# Designing a minibinder against a YhcH/YjgK/YiaL protein

A single arginine sat on a loop at the binding site, offering both a positive charge and a long side chain to lean against. It belonged to the target, a YhcH/YjgK/YiaL family protein from Marispirochaeta.

Target sequence: MVQDRLTNGEKYTFLGKNFADAFKFLASVKAEELEEGKITVNGDAVYALVQKYTTKDPSEGALETHKRYADIQVILKGRERIDYCYAEGMTVKTPYSEDRDVAFFEMKEASRLLLEAGDFAVFLPDDAHAPKLSAGAPSDVLKIVVKVAL

Starting binder, 91 residues: MEFDFDEFDAVYSRANGADARSRPGYQRARRIAERSGGALSAEQLASIMYLSDEELVELRQLMRKIEGADPDSFRDGLTDEEYDRLLRLVQ

Predicted complex (target, then binder):
Amino acid sequence: MVQDRLTNGEKYTFLGKNFADAFKFLASVKAEELEEGKITVNGDAVYALVQKYTTKDPSEGALETHKRYADIQVILKGRERIDYCYAEGMTVKTPYSEDRDVAFFEMKEASRLLLEAGDFAVFLPDDAHAPKLSAGAPSDVLKIVVKVAL
Amino acid sequence: MEFDFDEFDAVYSRANGADARSRPGYQRARRIAERSGGALSAEQLASIMYLSDEELVELRQLMRKIEGADPDSFRDGLTDEEYDRLLRLVQ
């Protein structure tokens, strides 16, 4: 797992071509022009999901993992807590599905990441994460999740 | 017509278990039920608790097409393909 400022995104292009394409796309984003939806960046190799929501109480969270894609979760407006732990010893709620590239697990003791506007986190397959949580009071969030094929 | 949240909660708990309303996705399912005016059942909405980010984006786009539509005719705002996709997302 990596957490950094989006202005430092170039430091992570060494992770591969798809990560370089993802961070190049993110450097071009203008938050005021975004609409909720899916943006194709490079076919199925790199695509972005633009979401707007209000953060939820941590008791409503679920841990998730992905196998085929890494997540780059970028907060453009608002503030969000994301809980993170190594994907080991978790209780399965939804088994992994190839079609959906996701598994869900019960919440467990985890690291509490705080992301604010301009922050991103990278989650790889072994990084179980529970996003969209309130850090104290609820916050309205504009997020991009870039899916990066591994 | 006002949406009957007590009836929704009872059906949702039967479908997902007695503690389901304390788990993820309940508030989302309840909001969708309200927006649809009851056109989507609590059983159909029970499955949205664990949608991926991609599925949530699809669901949000479909729900926007029927936003403000008459609950009795919300189906008319969607193509057959879009309606089939909505049903698969909530199964």

That arginine, Arg100, met the binder's Tyr50 and Glu55, while the binder's fourth helix lay against the target's strands. Every structure and verdict here was computed, and no affinity was measured. Each candidate was built from the best design so far, the incumbent, and compared with it.

## Around the fourth helix

The interface after S52T+R60E was plausibly less stable, and no reliable binding pose emerged. The binder's loop residue Ser52 had rested on the target's Val102, while its Arg60 formed a salt bridge with the target's Glu36. Glutamate could turn that attraction into repulsion, though the branched threonine may also have mattered.

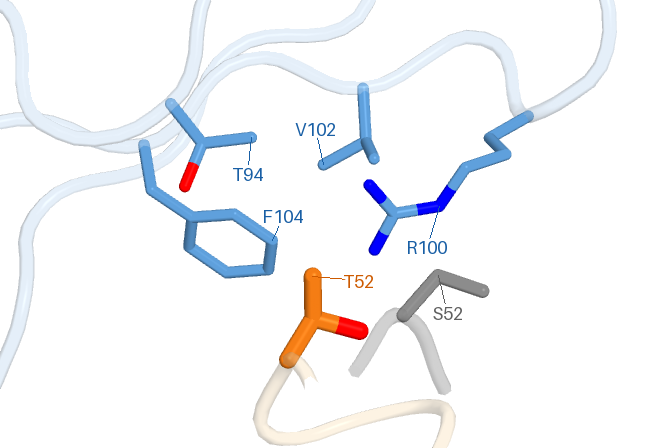
S52T overlaid on the earlier pose near the target's Arg100, Val102 and Phe104, with the old side chain gray, the new one orange and target residues blue. In every panel, a dashed line is a polar contact in that particular model; the text goes by what most predictions agree on, which may be fewer bonds.

For F8L, the computed verdict was a loss. Phe8, in the binder's first helix, had no lasting contact with the target, so the contacts did not explain it.

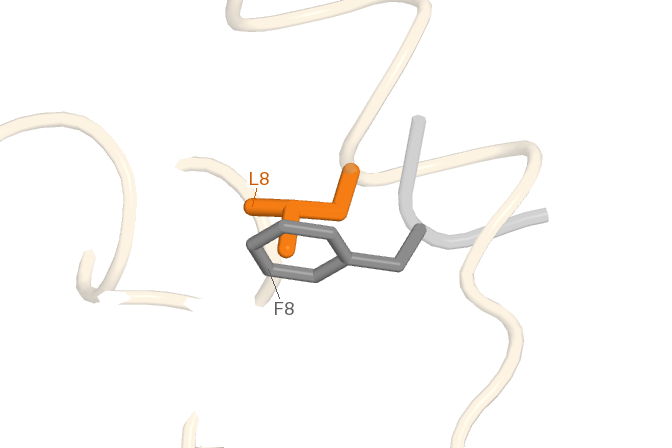
F8L overlaid on the earlier pose, with no target residue close enough to draw.

Following E34R+E54D, the binder was predicted to bind less tightly. Its Glu34, in the second helix, made no steady contact, but Glu54, in the fourth, paired with the target's Lys38 and both touched and hydrogen-bonded to Tyr47. Aspartate keeps the charge with less reach. With the pose uncertain, neither change could be singled out.

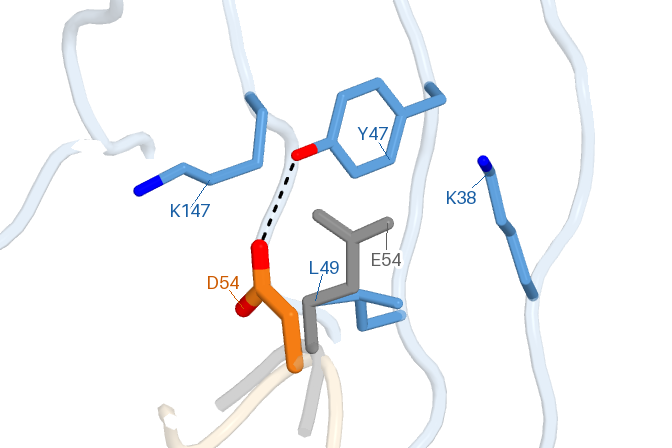
E54D near the target's Lys38, Tyr47 and Leu49.

The modelled interface after S52L was plausibly less stable. Leucine might seem a natural partner for the target's Val102, yet it produced no convincing pose. This loop position may have had room only for something as small as serine.

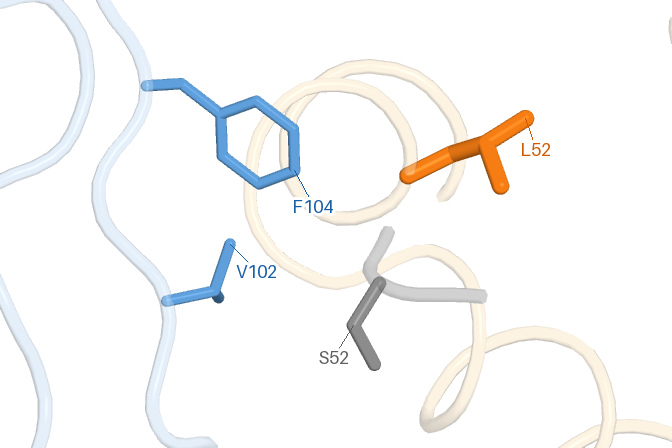
S52L overlaid on the earlier pose beside the target's Val102 and Phe104.

R64V was scored as a predicted loss. The binder's Arg64 had made a second salt bridge from the fourth helix to the target's Glu36. Valine cannot do that and also suits helices poorly, but the unresolved pose left the cause open.

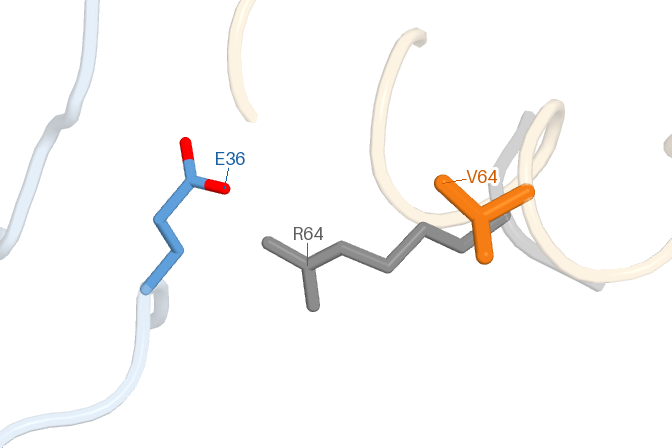
R64V overlaid on the earlier pose near the target's Glu36.

## The loop and its neighbouring helices

With Y50F+E54S, the binder was expected to hold the target less tightly. Its Tyr50 had nestled against the target's Ala62, Lys93 and Phe104, with a backbone hydrogen bond to Arg100. Phenylalanine removed only the hydroxyl, while serine removed the charge facing the target's Lys38. Their effects could not be separated.

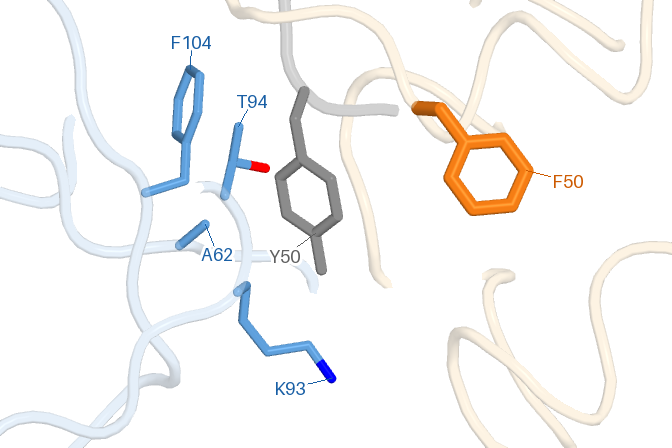
Y50F overlaid on the earlier pose among the target's Ala62, Lys93 and Phe104.

V57L+R64H left the predicted interface plausibly less stable, with no dependable pose. The binder's Val57 had fitted against the target's Gly37, Leu49 and Gln51, where leucine might be crowded. Histidine, shorter and mostly neutral, was also an unlikely substitute for arginine opposite Glu36.

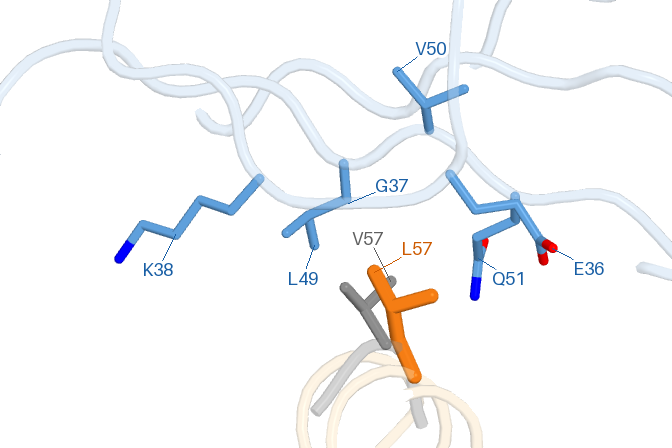
V57L overlaid on the earlier pose near the target's Gly37, Leu49 and Gln51.

The computed verdict on S22N+R60L was a loss. The binder's Ser22 lay in a loop without steady target contact. Leucine at position 60 could not pair with the target's Glu36, making it the more obvious suspect, though it was not tested alone.

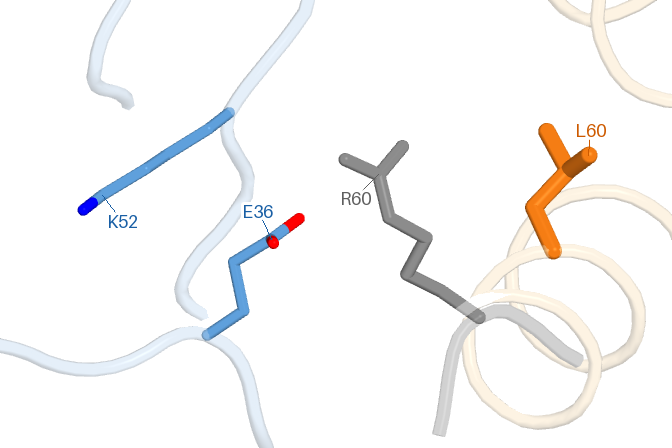
R60L overlaid on the earlier pose near the target's Glu36 and Lys52.

Following E55D+R60H, binding was predicted to weaken. The binder's Glu55 had lain along the target's Arg100 and formed a salt bridge with it. Both changes shortened a salt-bridging side chain, perhaps leaving Arg100 and Glu36 out of reach, but the model could not place the binder with confidence.

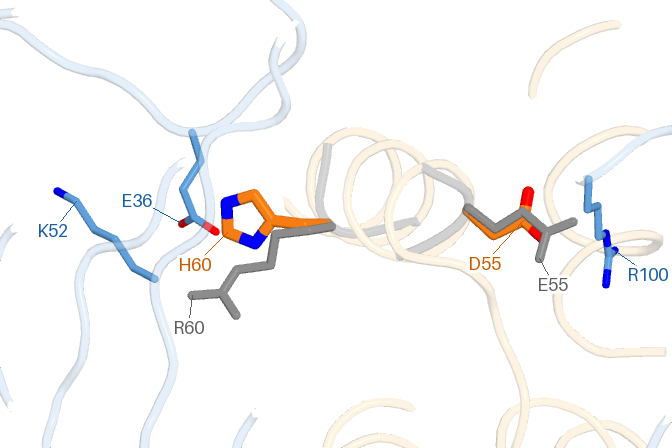
E55D+R60H near the target's Glu36, Lys52 and Arg100.

The modelled interface after P24E was plausibly less stable. Pro24, in the binder's second helix, had rested against the target's Glu60. No clear pose emerged, possibly because the change brought two negative charges together and removed a rigid residue.

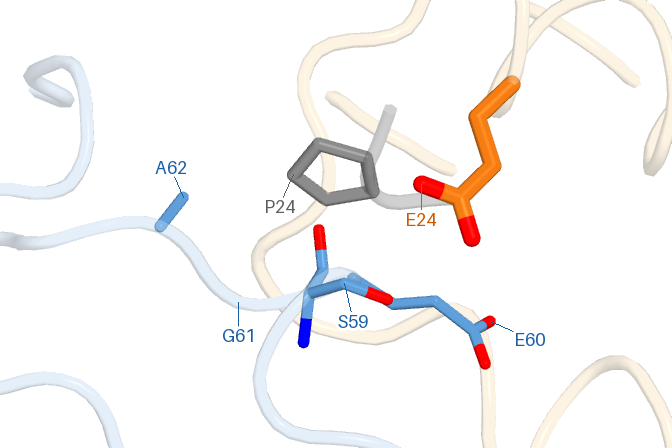
P24E overlaid on the earlier pose beside the target's Ser59, Glu60 and Ala62.

Y50H came out as a predicted loss. Histidine put a smaller, more polar ring where the binder's tyrosine had met the target's Ala62, Lys93 and Phe104. The binder's position became uncertain, leaving no new contacts to explain why.

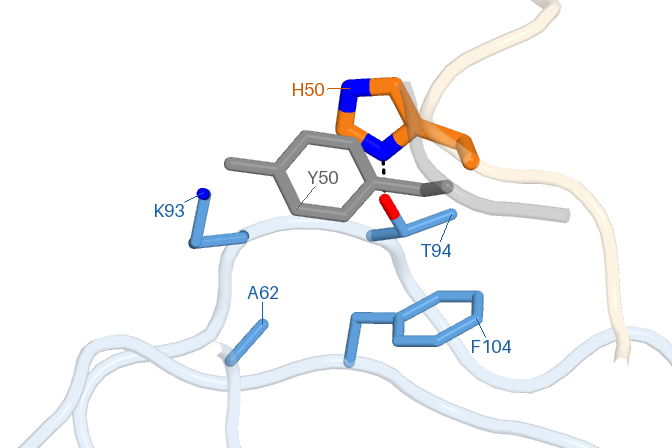
Y50H near the target's Ala62, Lys93 and Phe104.

## The surface around the target's Gln51 and Lys132

With R23Q+D53E, the binder was expected to bind less tightly. Glutamine removed a positive charge from a binder loop near the target's Lys93, which seemed harmless. The binder's Asp53, however, hydrogen-bonded to the target's Gln51 and paired with Lys132, close to the acidic Glu64 and Asp71. A longer acid might have strayed toward those like charges, although neither change was isolated.

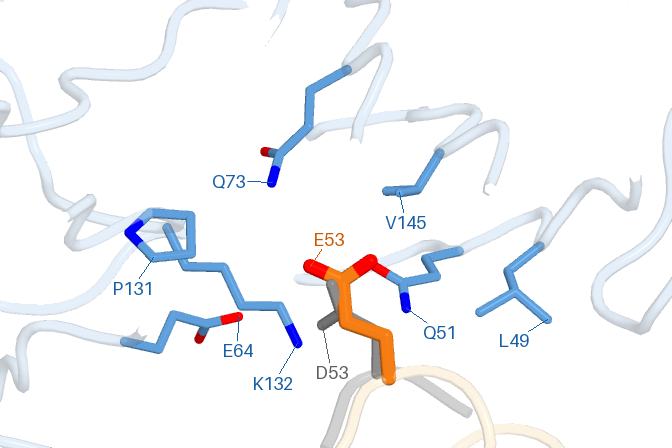
D53E near the target's Gln51, Glu64 and Lys132.

The predicted interface after E54D+L56E was plausibly more stable, and this candidate became the incumbent. Leu56, in the binder's fourth helix, had only grazed the target's Gln51 and Lys132, whereas glutamate formed a salt bridge with that lysine. The binder's Asp54 gave up the bridge to Lys38, kept its hydrogen bond and packing with Tyr47, and also touched Leu49.

The new charge pair was an appealing explanation, especially since E54D had appeared in a losing candidate. Neither change was tried alone, however, and both were carried forward.

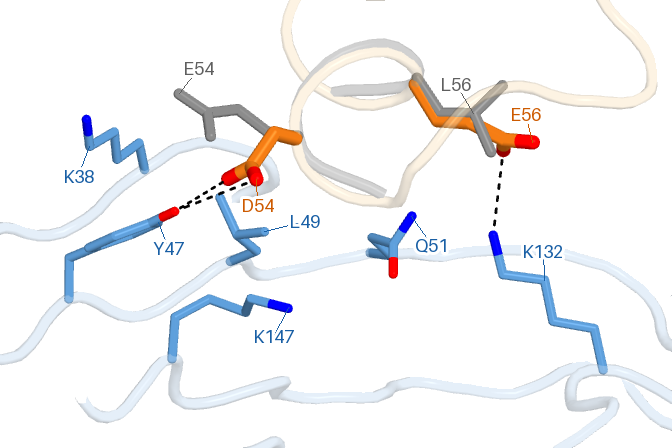
E54D+L56E near the target's Lys38, Tyr47, Leu49, Gln51 and Lys132.

## The loop facing the target's Arg100 and Val102

For L51V+S52Q, the computed verdict was a large loss against the new incumbent. The binder's Leu51 had only brushed the target's Arg100 and Phe104. Valine shortened it, while glutamine added bulk beside Val102. The lack of a credible pose was consistent with crowding at position 52, without proving it.

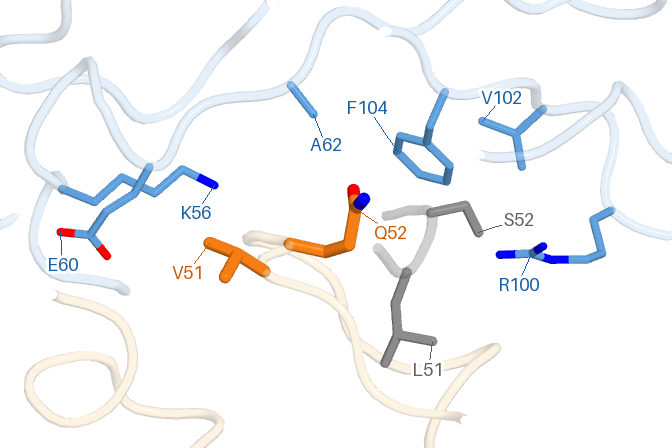
L51V+S52Q overlaid on the earlier pose near the target's Arg100, Val102 and Phe104.

Following S52K+R64M, the binder was predicted to bind far less tightly. Lysine put a long, charged side chain where serine had met the target's nonpolar Val102, and methionine removed a charge that could pair with Glu36. Either could have contributed.

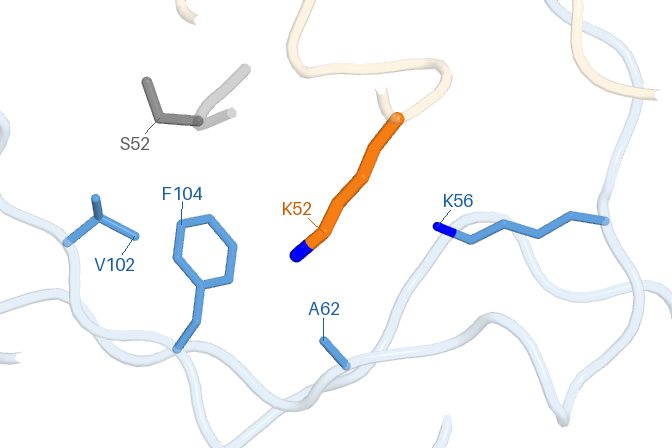
S52K overlaid on the earlier pose near the target's Lys56, Val102 and Phe104.

The modelled interface after Y50G was plausibly far more stable, and this candidate became the incumbent. Glycine gave up the ring's packing against the target's Ala62, Lys93 and Phe104 but retained the backbone hydrogen bond to Arg100. Elsewhere, Glu43 in the binder's third helix gained a salt bridge to the target's Lys56 and contact with Tyr53 and Lys132. The binder's Val57 lost touch with Gln51, and its Arg64 lost the bridge to Glu36.

Removing the ring, or making the loop more flexible, may have let the binder settle differently. That would fit the earlier candidates, since phenylalanine and histidine both kept a ring there. It also suggested that the Arg64 bridge was dispensable in this arrangement.

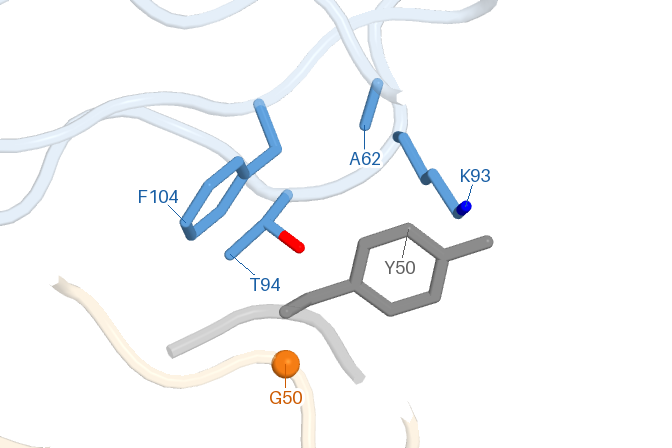
Y50G near the target's Ala62, Lys93 and Phe104.

## Polar side chains at the start of the fourth helix

S52L+E55L was scored as a large predicted loss, with no trustworthy pose. Leucine at binder position 52, facing the target's Val102, had already fared poorly alone. The second leucine could still lie along the target's Arg100 in principle, but could not replace glutamate's salt bridge.

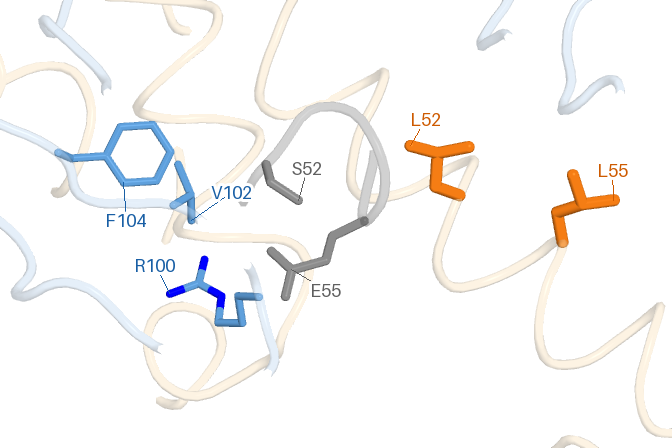
S52L+E55L overlaid on the earlier pose near the target's Arg100, Val102 and Phe104.

With E56R, the binder was expected to bind much less tightly. In the incumbent, its Glu56 both hydrogen-bonded to the target's Gln51 and paired with Lys132. Arginine reversed the charge facing that lysine, and the pose became unreliable. This suggested that the position was best served by an acid.

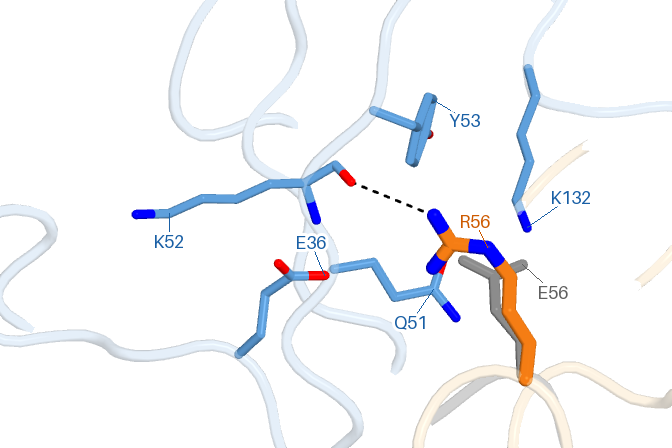
E56R near the target's Gln51, Tyr53 and Lys132.

## What this target wants

The best design carried Y50G+E54D+L56E. It ranked far above the start and had a confidently predicted interface.

Final binder: MEFDFDEFDAVYSRANGADARSRPGYQRARRIAERSGGALSAEQLASIMGLSDDEEVELRQLMRKIEGADPDSFRDGLTDEEYDRLLRLVQ

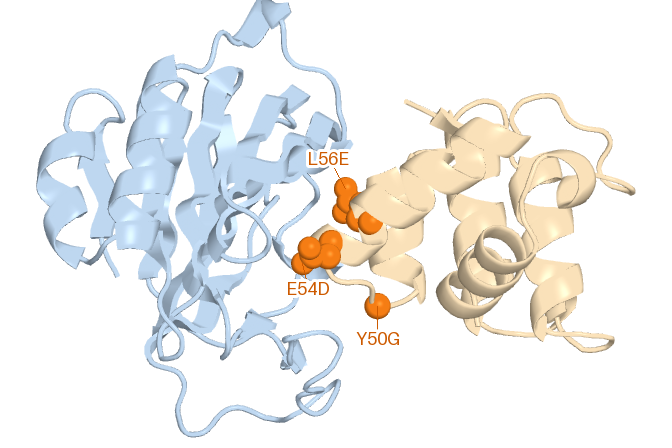
The final complex, with the target pale blue, the binder pale orange and side chains that differ from the start shown as orange spheres.

The predictions favored an acidic start to the binder's fourth helix. Asp53 and Glu56 both engaged the target's Gln51 and Lys132, Asp54 hydrogen-bonded to Tyr47, and Glu55 paired with Arg100. Further along, the binder's compact Val57 covered the target's Gly37 and Leu49, and its Arg60 answered Glu36. At the edges, the binder's Glu43 reached the target's Lys56, and the backbone of its Met1 hydrogen-bonded to Glu36.

In the binder's loop, the predictions favored small residues: glycine at 50, bonding to the target's Arg100 through its backbone, and serine at 52 against Val102. They argued against a ring at 50, bulk at 52, an acid at 24 and a positive charge at 56. Candidates that replaced the binder's Asp53, Glu55, Val57 or Arg60 also fared worse, though always alongside another change, so the case for keeping each of those was less direct.